The target is the putative sulfurtransferase DsrE.

Target sequence: MKLQCSTSQGAAPGEADDTSRQPVKFGILVSEGPYTHQASDTAYHFTAAALGSGHEIVRIFFYHDGVNNGTSLGVPPQDDRNITTRWRELAEKHNLDMVLCITAAQRRGLLDPDAAKRAGKDTSNMAQGFNISGLGQLIDAGIQADRLLVFGD

Starting binder: GEAEFAERIVALIADPDAPPGEHLVIAIAEPPGAPEPEIPVALVTIEPDGRSVHVRSDTEKLLEEIRRAQ

Predicted starting complex, target first:
């Protein structure tokens, strides 16, 4: 398999090159949990860079272990910033739609207050700024977006 | 660092002429005070339809897989 290597002259601040600057609509799928894999961190930085370059983010959908990015109870490793807080702050700044997959979340013990009450649990742990919904929201994001990006390691 | 790495991934994926297939994105960060450069790596796979893109960015795991495929 041939690998195509993309390197650039990243050191030169420069004159604008607008040959490919048309806005793109991205859907984002994050399938890995925080801190133990790089996918969530890369997805966060991609999202920030895409918005800074004038592109659109249709929806960020968290699936499988990725739902753990939406917990209010995560404690980052020492020296790491809280990735859930970073996602929330980015979403507040840009009015982003962040969705946790409901079945993946509940299977992993991630519950909003209503789900916790219905399940007879003493507490809930979904962070502010996230919504919870089904895979239909991922499918819809894929229809709306020009490109659907899957971040997974 | 991470911002410049992400910008290169954005530039690749936003390019309408980027061909399908696997792309290796490499960034080099050499801050003046740093004892060692950092070289993050991502494998960006653009599916044949051009709509789905997979991004793997665990540099150590990727380099190990590339080495084993040689």
């Amino acid at each position: 398999m041939k690998l195509q290597c993309s390197t650039s002259q990243g050191a030169a601040p420069g004159e604008a090159d607008d040959t490919s600057r048309q806005p793109v609509k991205f859907g984002i799928l994050v399938s890995e949990g925080p801190y133990t894999h790089q996918a969530s961190d890369t997805a966060y930085h991609f999202t920030a860079a895409a918005l800074g370059s004038g592109h659109e983010i249709v929806r960020i959908f968290f699936y499988h272990d990725g739902v753990n990015n939406g917990t209010s109870l995560g404690v980052p490793p020492q020296d790491d910033r809280n990735i859930t807080t970073r996602w929330r702050e980015l979403a507040e700044k840009h009015n982003l739609d962040m969705v946790l997959c409901i079945t993946a979340a509940q299977r992993r013990g991630l519950l909003d207050p209503d789900a916790a009450k219905r399940a007879g649990k003493d507490t809930s742990n979904m962070a502010q700024g996230f919504n919870i919904s089904g895979l239909g929201q991922l499918i819809d994001a894929g229809i709306q977006a020009d490109r659907l990006l899957v971040f997974g390691d | 660092g991470e911002a410049e790495f992400a910008e290169r991934i954005v530039a690749l994926i936003a390019d309408p002429d980027a061909p399908p297939g696997e792309h290796l994105v490499i960034a080099i960060a050499e801050p003046p005070g740093a004892p060692e450069p950092e070289i993050p790596v991502a494998l960006v796979t653009i599916e044949p339809d051009g709509r789905s893109v997979h991004v793997r960015s665990d540099t150590e795991k990727l380099l190990e897989e590339i080495r084993r495929a040689q």

All structures and binding effects described here are computed predictions, not laboratory measurements.

## Mutant 1

Problem: On binder strand 3, His54 rests against target Val150, while Val55 pairs with the target backbone and touches its Phe151. In the binder's loops, Asp58 contacts target Asp153 and Pro19 has no steady partner. What do P19K, H54M, V55T and D58T do?

Solution: They bring a large predicted loss, with no reliable binding pose. Polar threonine may suit target Phe151 poorly, though its effect is not isolated.

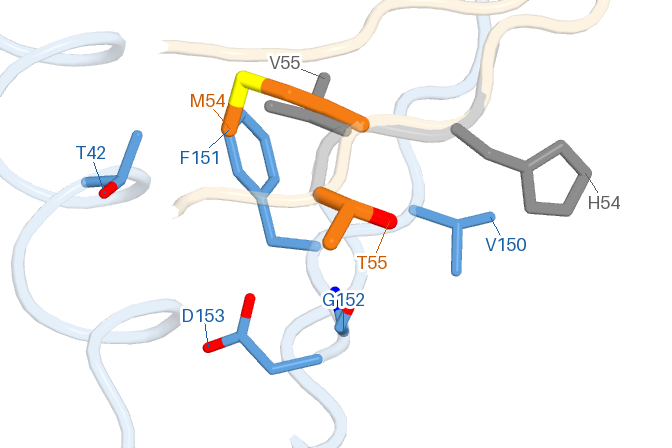
V55T and H54M overlaid on the earlier pose near target Val150 and Phe151, with old side chains gray, new ones orange and target residues blue. Dashes in these pictures mark polar contacts in a single prediction; the text follows the consensus of the predictions, so the two can differ.

## Mutant 2

Problem: On binder helix 1, Glu2 touches target His45 and Ile9 touches target Phe46. Binder Val53 and Val55 pair with the target's strand. How do E2L, I9L, V53E and V55A fare?

Solution: Predicted affinity is much lower, and the binder's placement is uncertain. Glutamate and alanine favor strands less than valine does, which may weaken the pairing.

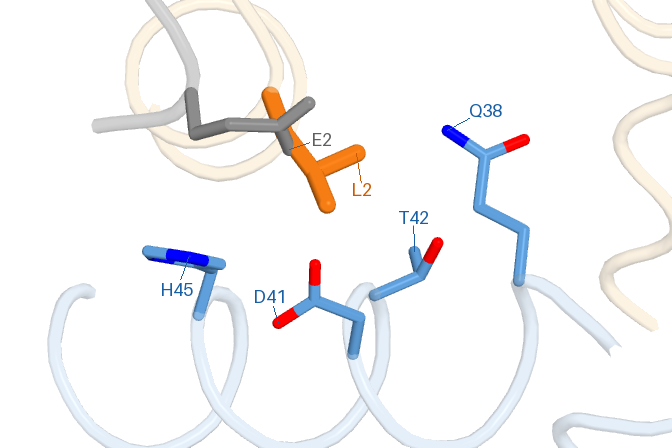
E2L near target Asp41 and His45.

## Mutant 3

Problem: Binder Glu2 lies near the like-charged target Asp41, and binder Ile9 meets target Phe46. What follows from E2D and I9K?

Solution: The pair is computed to be unfavorable. Binder Asp2 keeps the repulsion, Lys9 only grazes target Phe46, and hydrogen bonds to target Asp153 disappear. The aromatic ring probably prefers an uncharged neighbor.

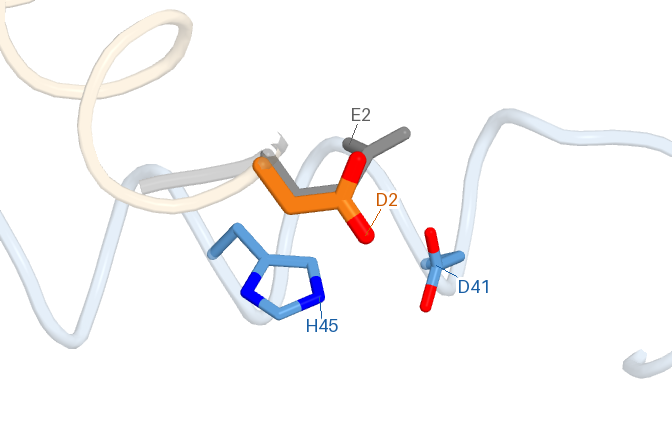
E2D beside target Asp41 and His45.

## Mutant 4

Problem: Binder Val55 makes backbone hydrogen bonds with target Val150 and Gly152 and leans on Phe151. What does V55I do?

Solution: It is predicted to be advantageous and becomes the current lead. Ile55 keeps those contacts and also reaches target Leu149, although binder Lys61 loses its bond to target Asp153. The extra carbon likely fills hydrophobic space while preserving a branched, strand-friendly shape.

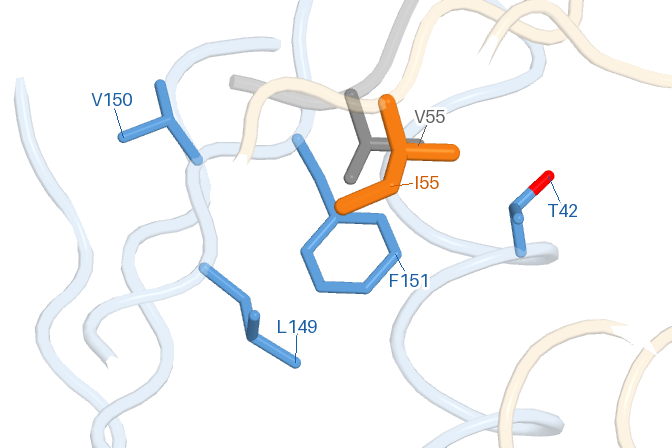
V55I beside target Leu149 and Phe151.

## Mutant 5

Problem: Binder Ile9 contacts target Phe46, while Arg56 on binder strand 3 skims target Gly152 and Asp153. What happens with I9V and R56L?

Solution: They are predicted to be very damaging, leaving no dependable pose. Shorter reach toward Phe46 or lost positive charge near Asp153 could be responsible.

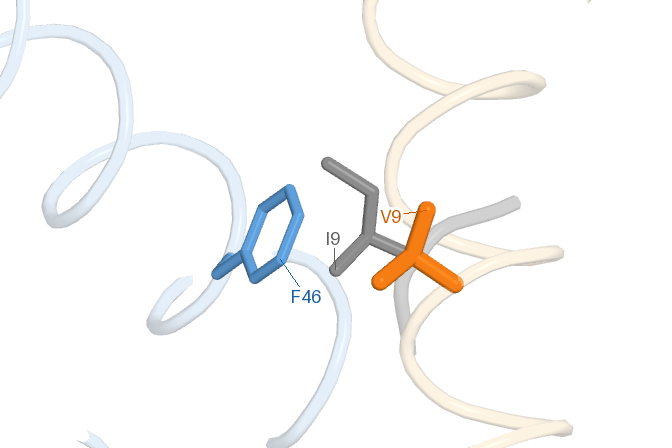
I9V beside target Phe46.

## Mutant 6

Problem: Ile13 on binder helix 1 nestles among target Phe26, Phe46 and Leu149, its backbone bonded to Arg147. How does I13E fare?

Solution: Predicted affinity is lower. Glu13 keeps these contacts and adds a salt bridge to target Arg147, but burying a charge among hydrophobic residues probably costs more than the bridge returns.

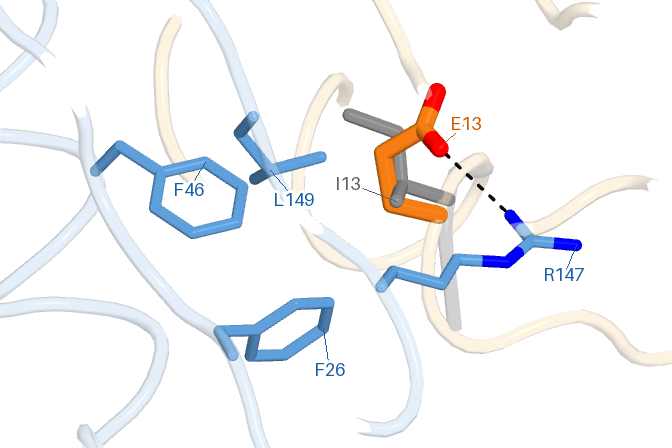
I13E among target Phe26, Phe46, Arg147 and Leu149.

## Mutant 7

Problem: Binder Phe5 and Ile28 lack steady partners. In the loop after binder strand 3, Ser57 hydrogen-bonds to target Thr42 and Asp58 lies near target Asp153. What do F5W, I28H, S57H and D58N do?

Solution: The predicted loss is large. Trp5 reaches target Thr42 and His45, His28 meets target Gln4, and His57 keeps serine's bond, while Asn58 has no steady contact. Binder Ile55 loses its backbone bond to target Gly152, so added bulk may pry the strands apart.

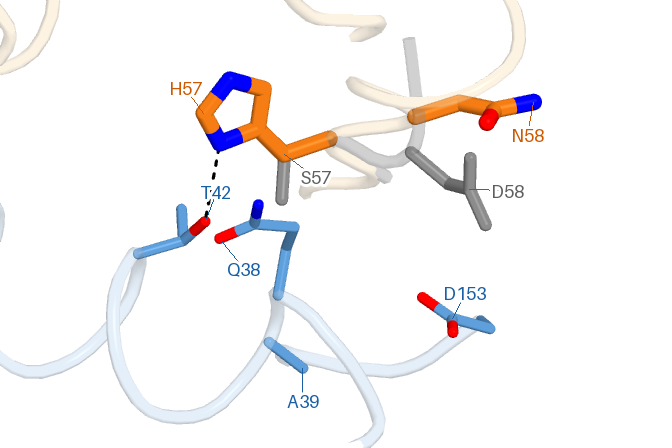
S57H and D58N near target Thr42 and Asp153.

## Mutant 8

Problem: Binder Val53 pairs with target Leu148 and Val150 and touches Leu149, while binder Ser57 bonds to target Thr42. What about V53I and S57N?

Solution: Together they are computed to be strongly unfavorable. The old contacts persist, with Ile53 adding target Arg147 and Asn57 adding target Gln38 and Ala39. These contacts do not explain the result.

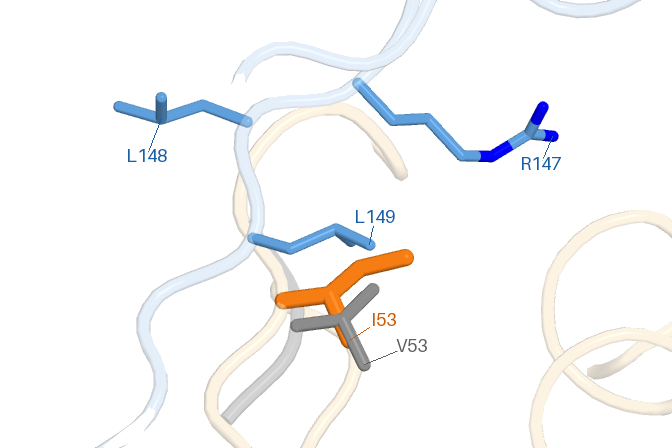
V53I beside target Arg147, Leu148 and Leu149.

## Mutant 9

Problem: Ala3 and Glu7 on binder helix 1 brush target His45 and Ala49, respectively, and Leu24 and Val25 on binder strand 1 brush target Ser6. How do A3L, E7G, L24K and V25L fare?

Solution: They are predicted to be very harmful, and no trustworthy pose emerges. Since the old contacts are light, the binder's own fold may suffer, perhaps from glycine loosening the helix.

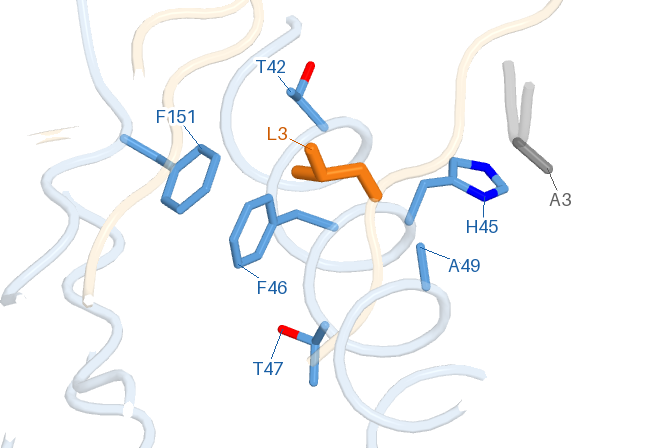
A3L overlaid on the earlier pose near target His45 and Phe46.

## Mutant 10

Problem: Binder Val10 sits against target Phe46, Ala49 and Ala50. Binder Val53 and Ile55 touch target Leu149, while binder Phe5 has no steady partner. What follows from F5Y, V10H, V53I and I55Q?

Solution: Predicted affinity is far lower, with the pose unresolved. Histidine and glutamine plausibly bring too much polarity to hydrophobic sites.

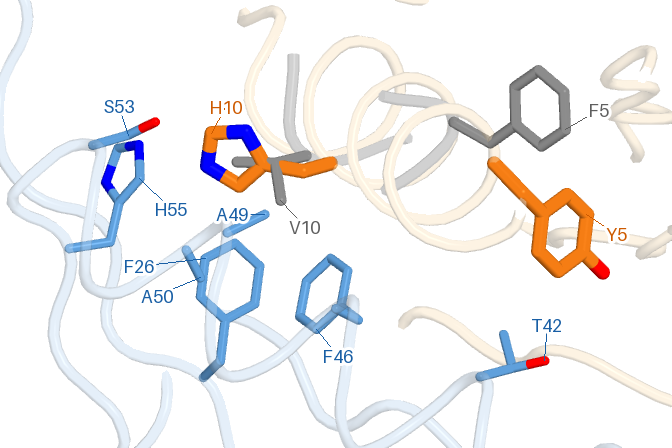
V10H and F5Y near target Phe46, Ala49 and Ala50.

## Mutant 11

Problem: Binder Gly1 bonds to target His45, Ile13 meets target Phe26 and Phe46, Ser57 bonds to target Thr42, and Asp58 neighbors target Asp153. What do G1T, I13D, S57Y and D58K do?

Solution: A large predicted loss follows, without a credible pose. Asp13 may pay for charge burial as glutamate seemed to, though the other mutations could contribute.

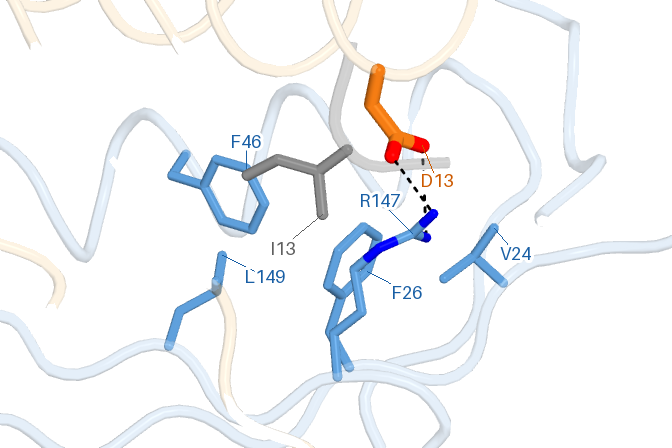
I13D among target Phe26, Phe46 and Leu149.

## Mutant 12

Problem: Binder Glu7 grazes target Ala49, and Arg8 grazes target Ser6 and Thr7. Binder loop residue Gly50 bonds to target Arg147, and Ile55 covers target Leu149 and Phe151. How do E7D, R8I, G50P and I55R fare?

Solution: The set is predicted to be severely damaging, and the binder cannot be placed reliably. Arginine may disrupt the hydrophobic patch, and proline may distort the loop.

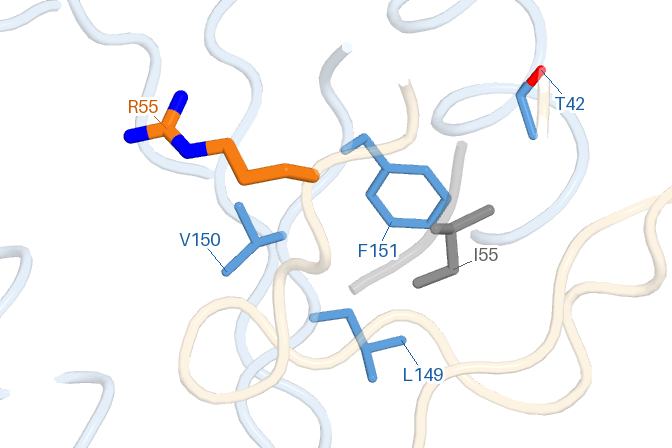
I55R overlaid on the earlier pose near target Leu149 and Phe151.

## Mutant 13

Problem: Binder loop residue Asp15 lightly contacts target Arg147, as Lys61 on binder helix 2 does target Asp153. What happens with D15T and K61S?

Solution: They are predicted to be harmful. Thr15 stays marginal and Ser61 has no steady partner, although binder Ala14 gains target His55. Each mutation removes a charge near an opposite one, possibly weakening attraction.

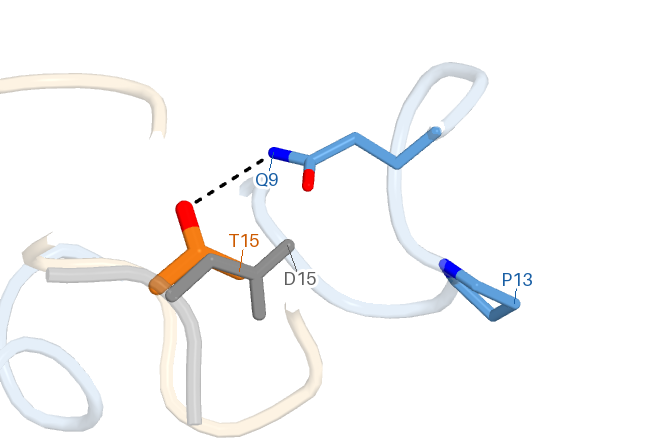
D15T with target Gln9 and Pro13.

## Mutant 14

Problem: Glu22 on binder strand 1 has no steady partner, and Ser52 on strand 3 skims target Leu148. What do E22R and S52T do?

Solution: Predicted affinity is higher, making this the current lead. Arg22 lies against target Met1, Thr52 brushes target Leu148 and Val150, and binder Asp58 gains hydrogen bonds to target His37 and Gln38. Arginine's reach or threonine's strand preference could account for it.

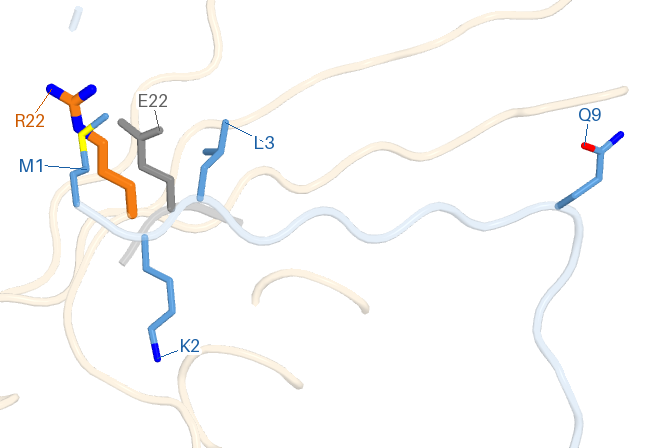
E22R near target Met1, Lys2 and Leu3.

## Mutant 15

Problem: Binder loop residue Pro19 just reaches target Gln4, and binder Lys61 just reaches target Asp153. What about P19T and K61R?

Solution: The result is a predicted loss. Thr19 hydrogen-bonds to target Gln4, while Arg61 remains peripheral. Losing proline's rigidity may outweigh the new bond.

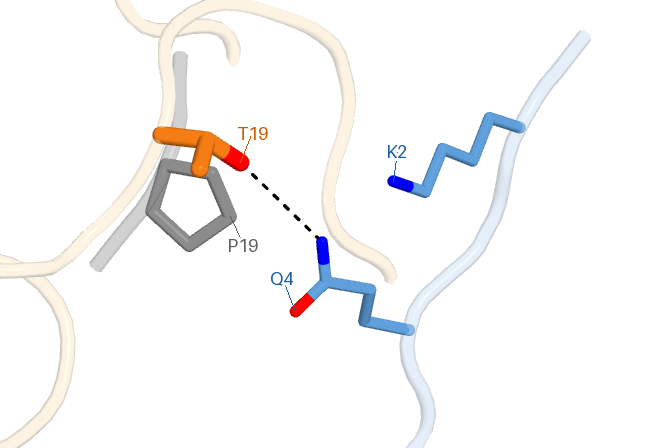
P19T near target Lys2 and Gln4.

## Mutant 16

Problem: Binder Glu2 rests on target His45, close to the target's acidic Asp41. How does E2F fare?

Solution: It is predicted to be tolerated, with essentially no change, and is not carried forward. Phe2 only grazes target His45, so relief from repulsion may be offset by poorer packing.

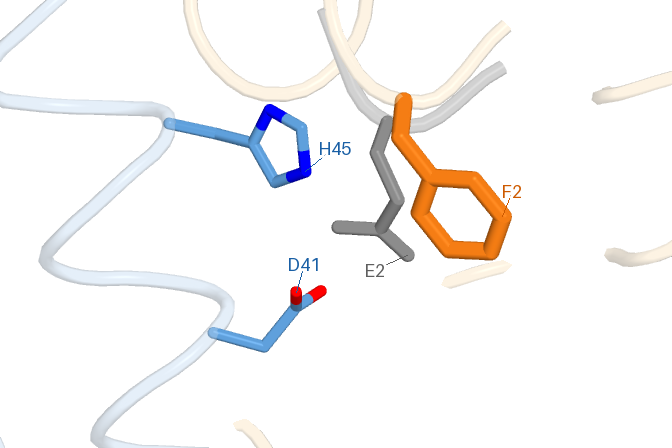
E2F beside target Asp41 and His45.

## Mutant 17

Problem: On binder helix 1, Arg8 touches target Ser8 and Leu12 lacks a steady partner. On binder strand 1, His23 brushes target Gln4 and Ile26 pairs with target Ser6. What follows from R8F, L12P, H23Y and I26A?

Solution: They are computed to be highly unfavorable. Phe8 meets target Leu3 and Pro12 skims target Arg147, but binder Tyr23 and Ala26 disengage. Proline may kink the helix, consistent with binder Glu2 slipping off target His45.

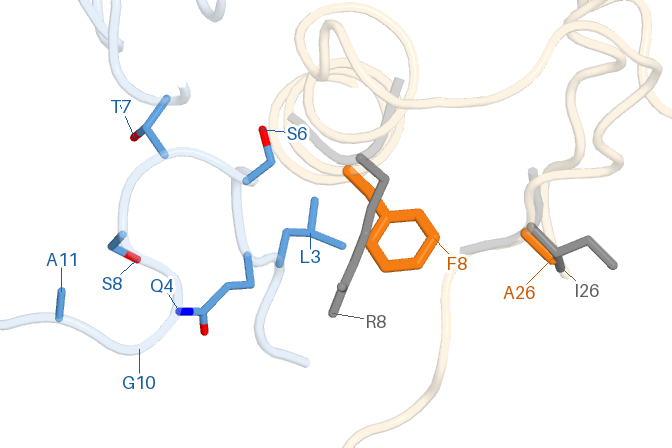
R8F and I26A near target Leu3, Ser6 and Ser8.

## Mutant 18

Problem: Binder Ala3 has no steady contact, Ile9 meets target Phe46, Asp15 grazes target Arg147, and Asp58 bonds to target His37, Gln38 and Asp153. What do A3Y, I9V, D15T and D58E do?

Solution: Predicted affinity is much lower, and the pose is unreliable. Valine may again be too short, or glutamate too long for aspartate's hydrogen bonds, but neither is tested alone.

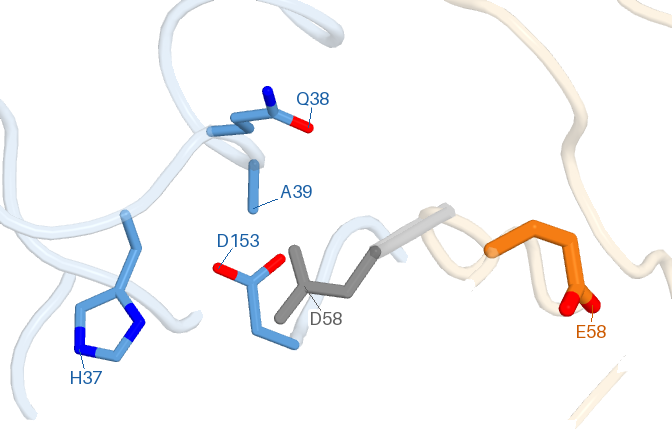
D58E near target His37, Gln38 and Asp153.

## Mutant 19

Problem: Binder Ile9 touches target Phe46, Ile26 pairs with target Ser6, and Val53 lies against target Leu149. Binder loop residue Glu30 has no steady partner. How do I9L, I26R, E30R and V53I fare?

Solution: They give a predicted gain and form the current lead. Leu9 and Ile53 preserve the old contacts, Arg26 only brushes target Ser6, and Arg30 stays free. Elsewhere, binder Glu2 gains a salt bridge to target Arg81, and binder Ala14 and Arg56 meet target His55 and Asp153, respectively. Subtle repacking may explain this, though no single mutation can be credited.

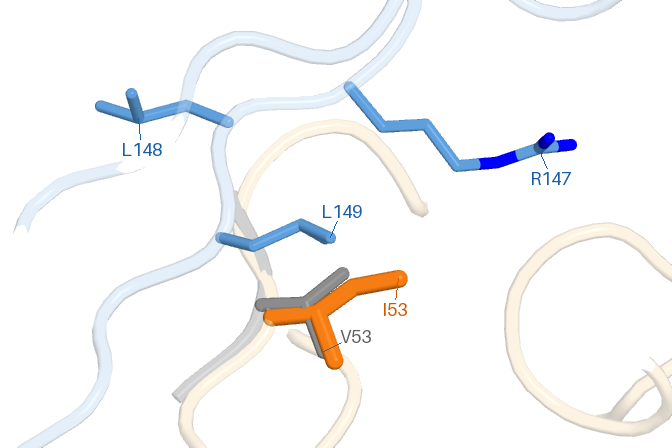
V53I next to target Arg147, Leu148 and Leu149.

## What the predictions favor

Mutant 19 is the best overall, with far higher predicted affinity than the start and a confidently modelled interface. It carries I9L, E22R, I26R, E30R, S52T, V53I and V55I.

Final binder: GEAEFAERLVALIADPDAPPGRHLVRAIARPPGAPEPEIPVALVTIEPDGRTIHIRSDTEKLLEEIRRAQ

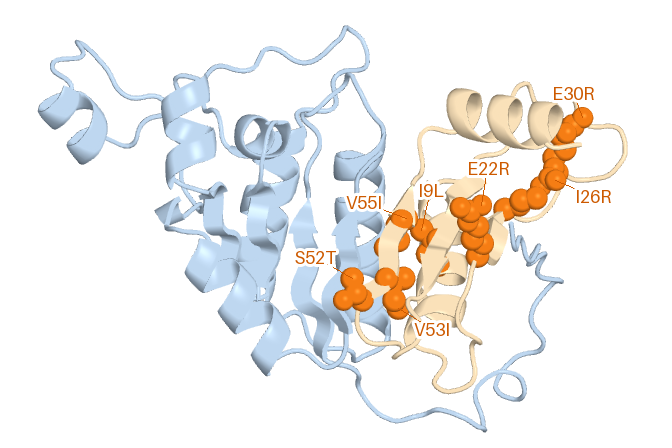
The final complex, with the target pale blue, the binder pale orange and side chains that differ from the start as orange spheres.

The predictions favor a binder strand paired along target Leu148 to Gly152, with branched hydrophobic residues at binder positions 53 and 55. Isoleucine at 55 is the only gain isolated to one mutation. Binder helix 1 should cover target Phe46 and its hydrophobic neighbors, using leucine or isoleucine at 9, valine at 10 and isoleucine at 13.

Around this core, the favored design keeps small polar Ser57 and Asp58 for hydrogen bonds to target Thr42, His37 and Gln38, while binder Arg22 and Leu24 hold the target's N-terminal segment. Binder position 2 accepts either glutamate or phenylalanine.

The predictions argue against an acidic residue at binder position 13, even with a salt bridge. Less certainly, because these mutations come in groups, they disfavor polar or charged residues at 9, 10, 53 and 55, larger residues at 57, and proline or glycine within helix 1.